Changes to a minibinder modelled against a TlpA family reductase

The target is a TlpA family protein disulfide reductase from Actinomycetota.

Target sequence: MISRRHLGPLAAGALLTALSACSNGGSTTSRAEGDSVVEEYPQAERQQFPGVAGATIQQGYVDSDDFPGQILVINVWGSWCVPCREEAPALSRLSAELENEPVQFIGVDIRDNDESALAFEREYGITYPSISSRESGEAMLALGRIIPSRAVPATVVVDPSGRVAARVIGATTYFTLSALIKPLLAEAS

Starting binder sequence: SYDIEEIKKRLNPDQRERFERNLDAIRRAARQGDGTLDEMIEFYLEGLLDPEEYERIMAPLRRAAQ

The two are predicted to dock like this:
Amino acid sequence: MISRRHLGPLAAGALLTALSACSNGGSTTSRAEGDSVVEEYPQAERQQFPGVAGATIQQGYVDSDDFPGQILVINVWGSWCVPCREEAPALSRLSAELENEPVQFIGVDIRDNDESALAFEREYGITYPSISSRESGEAMLALGRIIPSRAVPATVVVDPSGRVAARVIGATTYFTLSALIKPLLAEAS
Amino acid sequence: SYDIEEIKKRLNPDQRERFERNLDAIRRAARQGDGTLDEMIEFYLEGLLDPEEYERIMAPLRRAAQ
Repeated sequence: MISRRHLGPLAAGALLTALSACSNGGSTTSRAEGDSVVEEYPQAERQQFPGVAGATIQQGYVDSDDFPGQILVINVWGSWCVPCREEAPALSRLSAELENEPVQFIGVDIRDNDESALAFEREYGITYPSISSRESGEAMLALGRIIPSRAVPATVVVDPSGRVAARVIGATTYFTLSALIKPLLAEAS
Repeated sequence: SYDIEEIKKRLNPDQRERFERNLDAIRRAARQGDGTLDEMIEFYLEGLLDPEEYERIMAPLRRAAQ
């Protein structure tokens, strides 16, 4: 019984084609998308996410470790950043649509001030927490092996096991980010 | 290279404490190849200081490090 179906691939010469492996066991992919670069990491190549934490623009506190088992979407941005304004509607929309899913968005504001950052958030309807620029130093050090130190915007997607599943260097889009997140929802069980 | 003691002198007490607590992490980031030590110091301080405060503190120190 088990030998055939677990080895069903083997016994039937099942083409192993059913082997899903052809899509799930692949290597890291990197693709250009407009002016951005998207990298996806297969499960075997995902690095541990080191975590980010700090006081927020809204004078609260956020710690990525408070969301175990959830997909994390970490967005590095600044209110002065033109491409950050370009992606903000997509981030706002997607985070709202995923509000009831095991997905937590966390922003990291850099080289900014809270007044300007709050104005940006109001303009684009951003409701998820962002670490204040004055509190983001530790978070940016933690992200240093994941994204280039000067990359703004950048988005990191962390799988439910706490490993880095993807990154986007440059502005993302609704469809790109949705395509990175939704397959990981199946992993969240 | 930046003179870390000169940086500390220009920070307020809360900022200095945070900088000191994170010096090992800054050095670790540089050793891991995330950037040079000076770049990691700048990167951290950009996340500790607002932009005007950053330039006021760091501009004279950049000149001294040259």

Every structure and effect described here is a computed prediction rather than a measurement.

Round 1 tests Asp34Phe in the loop between binder helices 2 and 3, where the aspartate rests against target Gly144 and Arg145. Predicted affinity is much lower. Phenylalanine touches only Arg145, and the binder loses a hydrogen bond from Gln32 and a salt bridge from Glu46. A small acid probably suits this loop and the nearby arginine better than a bulky ring.

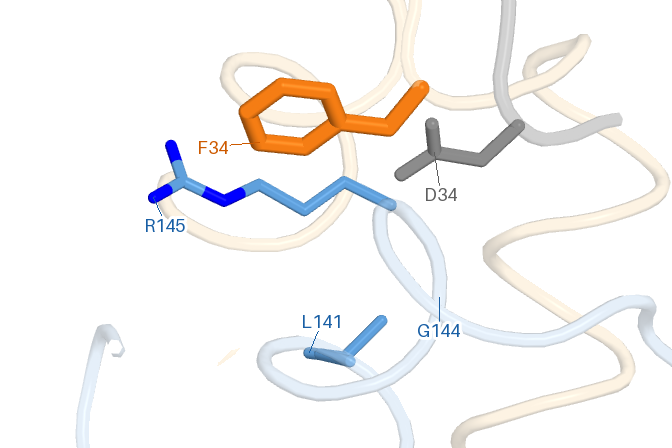
Asp34Phe near target Leu141, Gly144 and Arg145, with the old side chain gray, the new one orange and target residues blue. Throughout, dashed lines are the polar contacts of just the one model drawn; a bond that most other predictions lack is treated as absent in the text.

Round 2 combines Asp34Pro/Phe43Lys/Gly47Tyr. Besides the loop aspartate, it replaces two helix 3 residues: Phe43, which lies against target Met140 and Ser149, and Gly47, which forms backbone hydrogen bonds with target Ser136 and Gly137. The design ranks lower. Lysine makes little contact, while tyrosine reaches target Ile110 and Met140 but gives up those backbone bonds. The binder shifts, plausibly to make room for the ring, and its Arg18 loses both salt bridges.

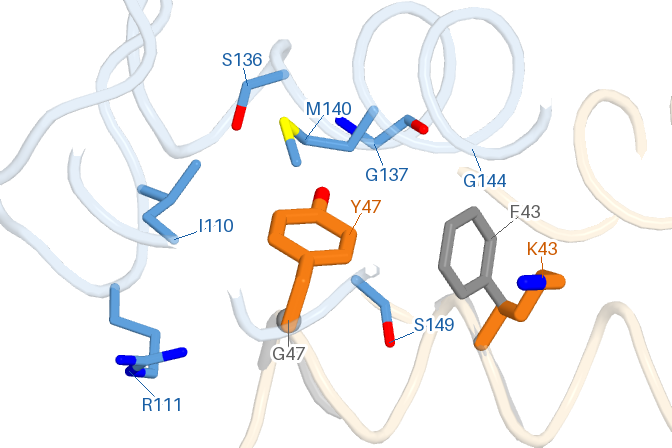
Gly47Tyr and Phe43Lys near target Ile110, Ser136, Gly137, Met140 and Ser149, with the old binder laid onto the new pose.

Round 3 makes Arg18Ile/Asp34Pro/Glu42Arg. Arg18, on binder helix 2, pairs with target Glu135 and Glu138 and bonds to the backbone of Arg134, while Glu42, on helix 3, pairs with target Arg150. Computed binding goes down sharply, and the binder has no reliable placement. Lost charge pairing and repulsion from Arg150 are both possible causes, but the three changes cannot be separated.

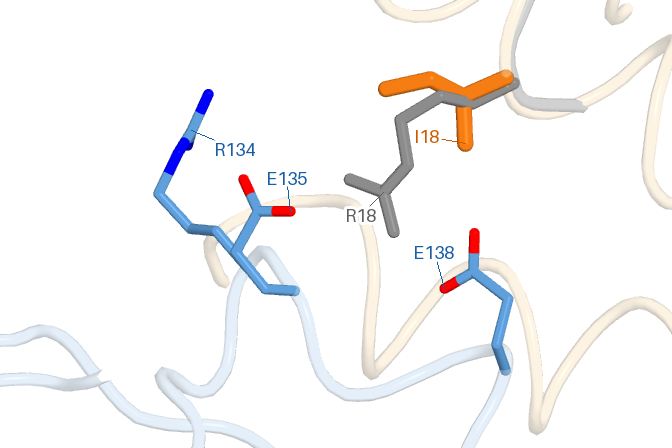
Arg18Ile beside target Arg134, Glu135 and Glu138, with the variant laid onto the earlier pose.

In round 4, Tyr44Arg replaces a helix 3 ring that covers target Gly137, Glu138 and Leu141 and hydrogen bonds to Glu138. The modelled interface deteriorates severely, leaving the binding position uncertain. Although arginine could pair with the glutamate, a flat, largely nonpolar ring probably fits the glycine and leucine better.

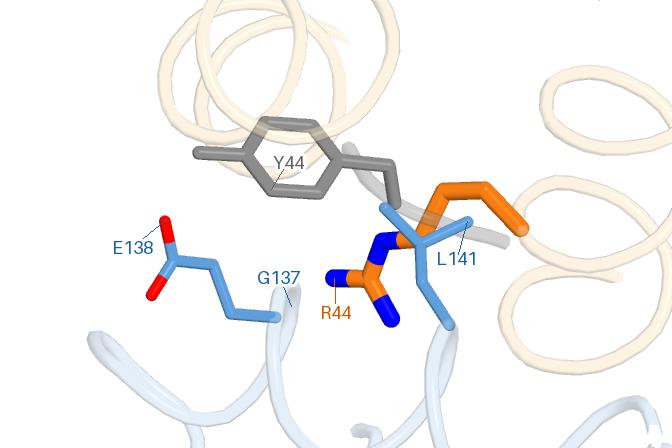
Tyr44Arg facing target Gly137, Glu138 and Leu141.

Round 5 introduces Glu42Tyr/Leu48Tyr/Leu49Glu. The glutamate pairs with target Arg150, and the two leucines, at the end of binder helix 3 and in the next loop, only graze target Arg134, with Leu48 also near Ser133. The combination is predicted to impair binding greatly, and no dependable pose emerges. The leucines may support the binder's own fold, though no single change can be blamed.

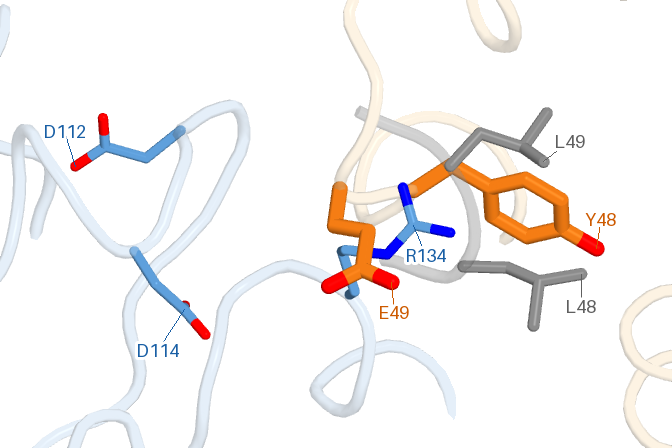
Leu48Tyr and Leu49Glu near target Asp112, Asp114 and Arg134, with the variant laid onto the earlier pose.

Round 6 tries Asp34Ser at the loop position beside target Gly144 and Arg145. This variant ranks far lower. Serine still touches Arg145, but the hydrogen bond from binder Gln32 to that arginine disappears. Since small and large replacements both fare poorly, the aspartate's charge or its effect on loop shape probably matters more than size.

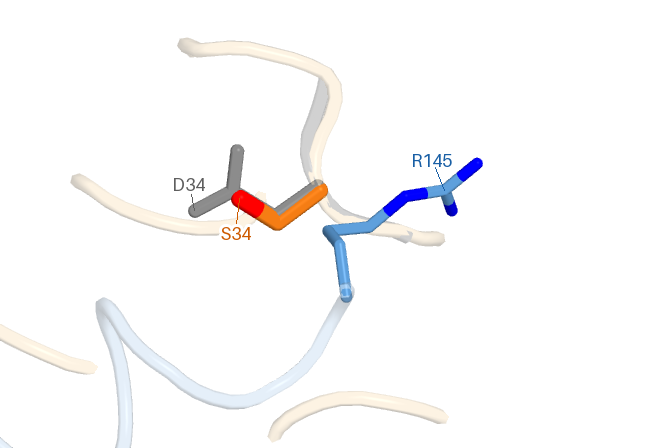
Asp34Ser beside target Arg145, with the old binder laid onto the new pose.

Round 7 makes Glu42Met, replacing the helix 3 partner in the salt bridge to target Arg150. The modelled interface improves, and this design becomes the running best. Methionine hardly contacts Arg150, but binder Met40, Phe43 and Glu46 gain packing against target Leu141, Gly144 and Ile110, respectively, while several polar contacts from helix 2 are lost. Helix 3 may seat better, although the same packing appeared in round 1 without benefit.

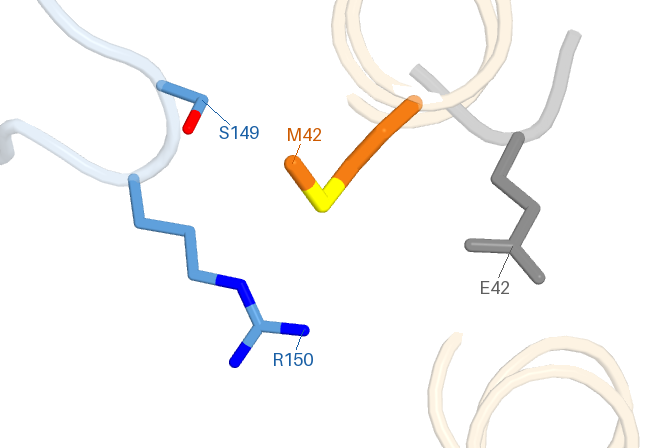
Glu42Met near target Ser149 and Arg150.

Round 8 applies Arg18Tyr/Leu48Arg/Asp50Ser. In the running best, Arg18 pairs with target Glu135, Leu48 shares a backbone hydrogen bond with target Ser133, and the loop residue Asp50 lightly touches target Arg111, Asp112 and Arg134. Predicted affinity is far lower, with no trustworthy pose. Adding a positive charge and removing a negative one near target arginines may contribute, as may losing the Arg18 salt bridge.

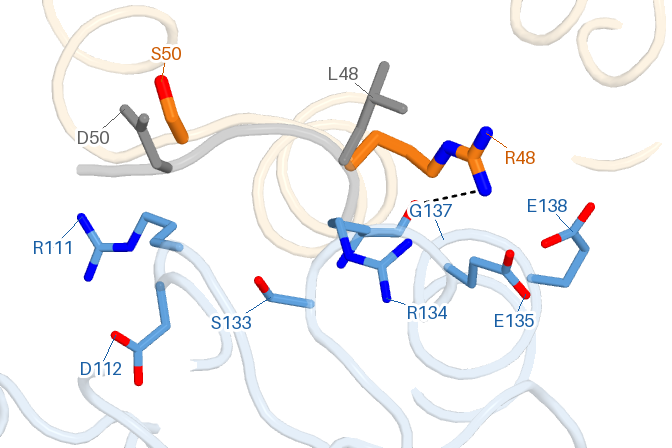
Leu48Arg and Asp50Ser near target Arg111, Asp112, Ser133 and Arg134.

Round 9 tests Asn12Thr at a binder loop position with no consistent target contact. Computed binding goes down steeply. Threonine also stays clear of the target; elsewhere, binder Met40 leaves target Leu141 and binder Asp34 regains target Gly144. These small differences do not explain the result.

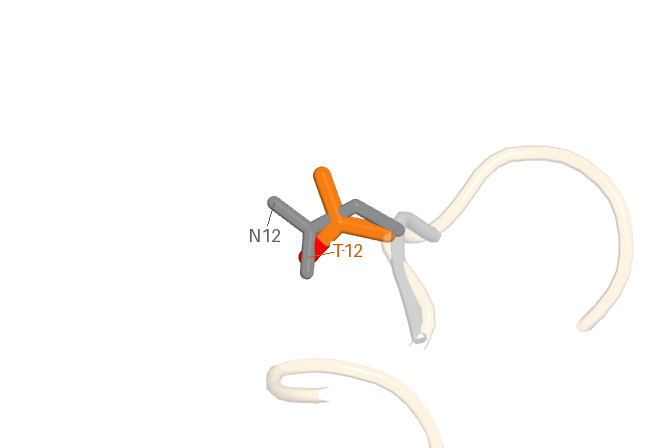
Asn12Thr, with the old binder laid onto the new pose and no target residue close enough to draw.

In round 10, Leu48Met alters the helix 3 residue whose backbone bonds to target Ser133. The design ranks much lower. That bond persists, and only the packing of binder Met40 on target Leu141 is lost. The contacts offer little explanation, but leucine's branched shape may help hold the binder's helices in place.

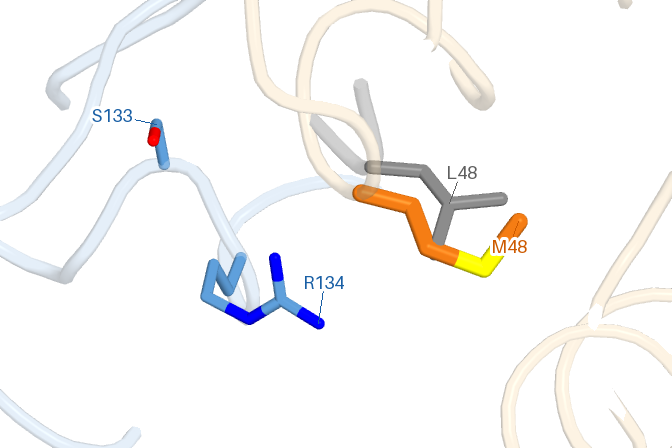
Leu48Met beside target Ser133 and Arg134.

Round 11 changes three consecutive helix 3 residues with Met42Leu/Phe43Trp/Tyr44Phe. Met42 brushes target Arg150, Phe43 contacts target Met140, Gly144 and Ile147 through Ser149, and Tyr44 covers target Gly137 and Glu138. The set is predicted to impair binding. Tryptophan bonds to the Met140 backbone and reaches Arg150, and Phe44 adds Leu141, but binder Asp34, Met40 and Glu46 each lose a packing contact. The larger ring may displace its neighbours, though its effect is not isolated.

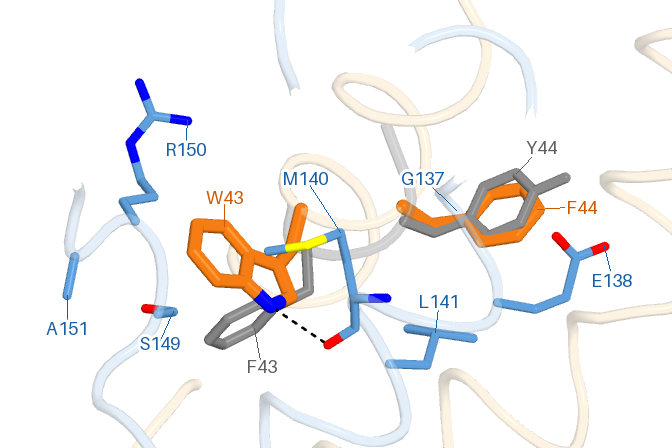
Phe43Trp and Tyr44Phe near target Gly137, Glu138, Met140, Leu141, Ser149 and Arg150.

Round 12 makes Leu48Phe, again at the backbone contact with target Ser133. The modelled interface deteriorates greatly, and the binder cannot be placed with confidence. Together with the methionine result, this suggests that the site needs leucine's particular shape and that hydrophobicity alone is insufficient.

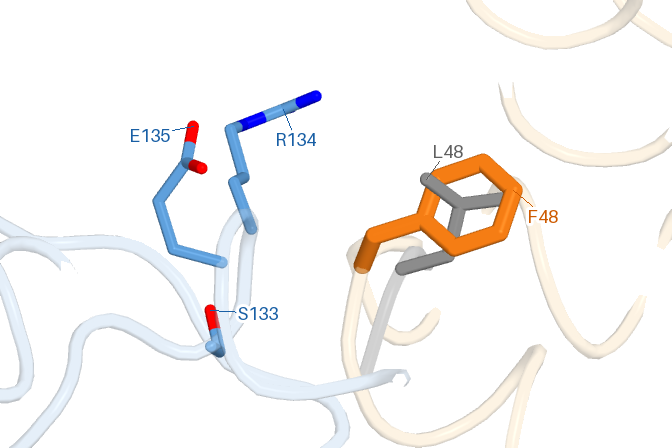
Leu48Phe near target Ser133, Arg134 and Glu135.

Round 13 tests Met40Gln on helix 3, where methionine leans on target Leu141. Predicted affinity is higher, so the change joins Glu42Met in the running best. Glutamine only skims target Leu141 and Ser149. Binder Arg18 and Asn22, however, recover their salt bridge and hydrogen bond to target Glu138, and Asn22 also meets Leu141. The polar side chain may let helix 2 settle closer, outweighing the packing lost by binder Asp34, Phe43 and Glu46.

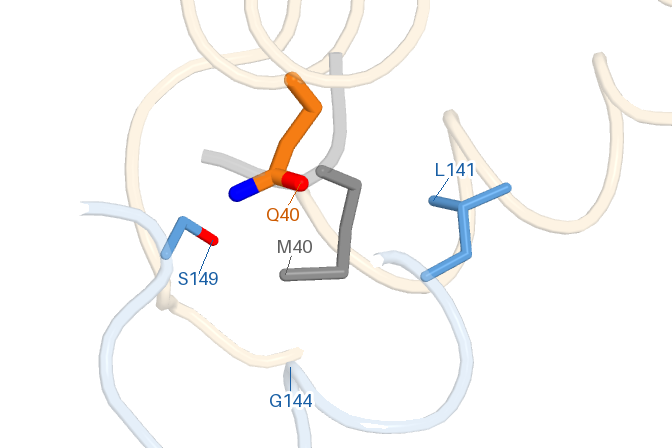
Met40Gln near target Leu141, Gly144 and Ser149.

In round 14, Glu46Asn replaces a helix 3 residue lying against target Arg111. Computed binding goes down heavily. Asparagine keeps that contact, so the contacts do not account for the drop. Glutamate's negative charge may suit this arginine-rich surface, and asparagine is also less favorable in a helix.

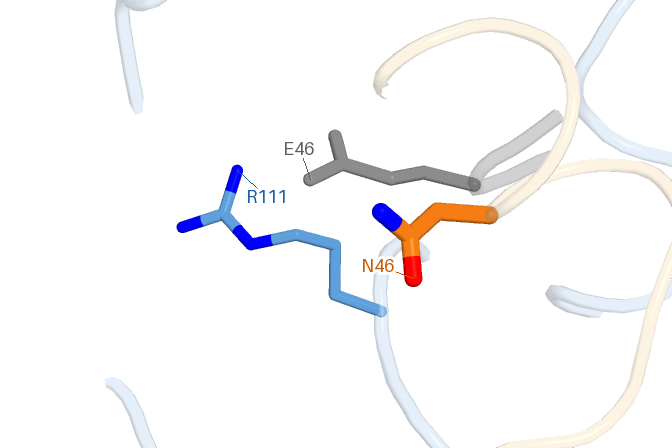
Glu46Asn beside target Arg111.

Round 15 tries Gly47Met where the helix 3 backbone bonds to target Ser136 and Gly137. The variant ranks far lower. The binder adopts a different pose, with methionine against target Ile110 and Met140 and the backbone bonds gone. A side chain here probably keeps the two backbones from approaching closely.

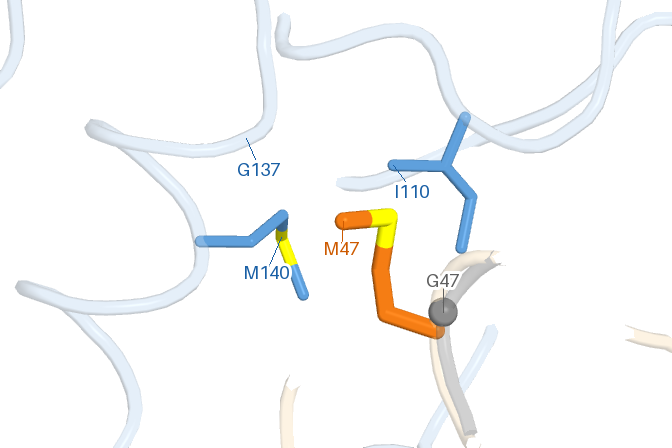
Gly47Met near target Ile110, Gly137 and Met140, with the old binder laid onto the new pose.

Round 16 combines Asn12Thr/Gln32Glu/Tyr44Phe. Asn12 lies away from the target, Gln32 on helix 2 just reaches target Arg145, and Tyr44 covers target Gly137, Glu138 and Leu141 while hydrogen bonding to Glu138. The combination is predicted to improve binding, and all three changes enter the running best. Glu32 forms a salt bridge with Arg145, Phe44 keeps the ring's packing without the hydrogen bond, and Thr12 makes no steady contact. The new charge pair is a plausible cause but is not tested alone. Asn12Thr fared poorly by itself in round 9, so its effect may depend on context.

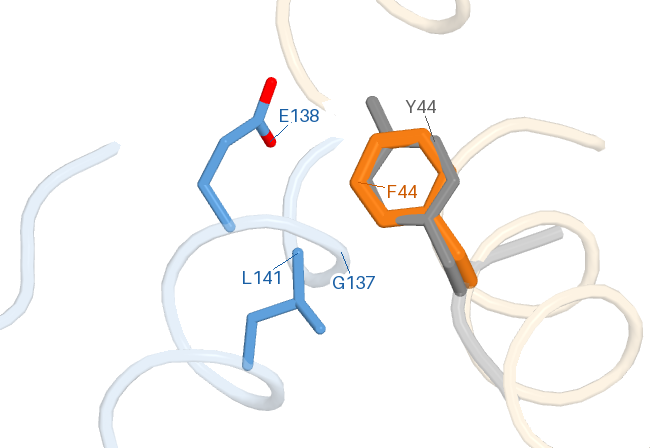
Tyr44Phe against target Gly137, Glu138 and Leu141.

Round 17 makes Ala29Met on helix 2, where alanine has marginal contact with target Leu141. Predicted affinity is essentially unchanged, and the running best keeps alanine. Methionine extends to target Gly144, which suggests that there is room here but little to gain from filling it.

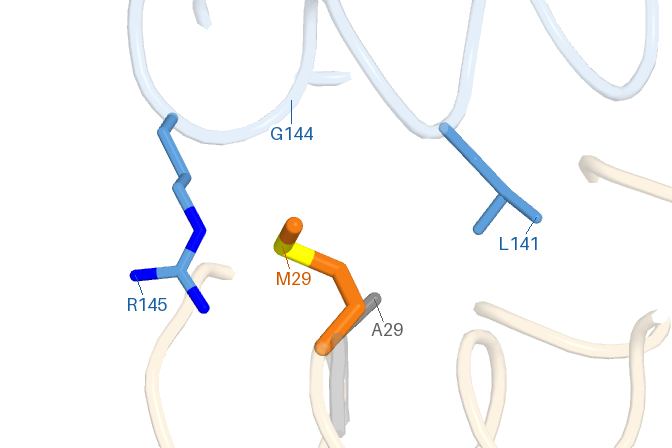
Ala29Met near target Leu141, Gly144 and Arg145.

Round 18 applies Arg18Leu/Gly47Tyr/Ala64Lys. Arg18 bonds to target Arg134, Glu135 and Glu138, Gly47 bonds to the backbone of target Ser136 and Gly137, and Ala64 on helix 4 has no steady target contact. Computed binding goes down. In a shifted pose, leucine merely rests on Arg134 and lysine remains off the interface. Tyrosine contacts target Ile110 and Met140 and makes several hydrogen bonds, and binder Arg21 takes over the pairing with Glu135. These gains apparently do not replace the close glycine fit and the lost bonds to Glu138.

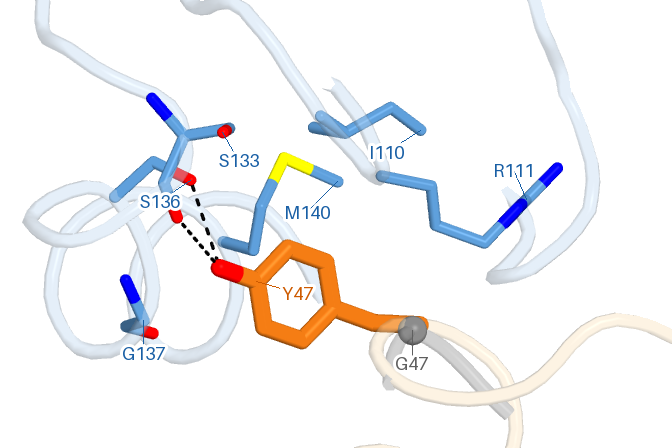
Gly47Tyr near target Ile110, Arg111, Ser133, Ser136, Gly137 and Met140, with the old binder laid onto the new pose.

The best design overall comes from round 16 and carries Asn12Thr/Gln32Glu/Met40Gln/Glu42Met/Tyr44Phe. It ranks far higher than the starting binder, and its interface is predicted with confidence.

Final binder sequence: SYDIEEIKKRLTPDQRERFERNLDAIRRAAREGDGTLDEQIMFFLEGLLDPEEYERIMAPLRRAAQ

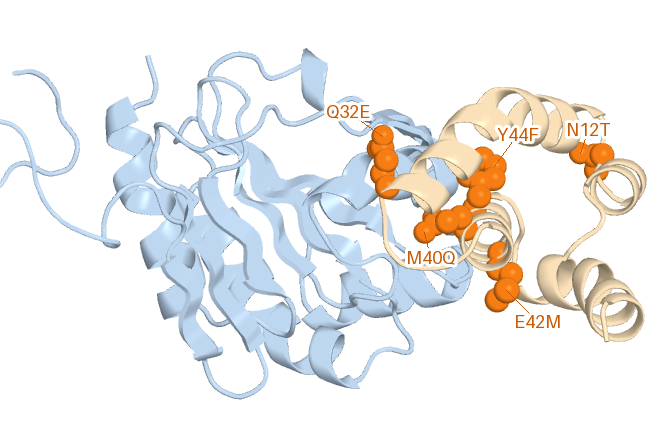
The final complex, with the target pale blue, the binder pale orange and side chains that differ from the start as orange spheres.

The predictions favor a binder that fits closely along the target's helical stretch from Ser133 to Arg145. At the centre, binder Gly47 allows backbone bonds to target Ser136 and Gly137, and an aromatic ring at binder position 44 covers target Gly137, Glu138 and Leu141. Binder Ile26 adds nonpolar contact with Leu141, and binder Phe43 lies against target Ser149 and Arg150.

Around this centre, the favored charges complement the target. Binder Arg18 meets target Glu135 and Glu138, with binder Asn22 also bonding to Glu138. The binder's acids face target arginines: Glu32 pairs with Arg145, Glu46 lies against Arg111, and Asp50 and Glu53 pair with Arg134. Binder positions 40 and 42 do better with glutamine and methionine, despite little direct contact. The predictions argue against adding a side chain at binder position 47, putting arginine at 44, or replacing Asp34, Glu46 or Leu48. Designs lacking Arg18 also rank lower, although each carries other changes.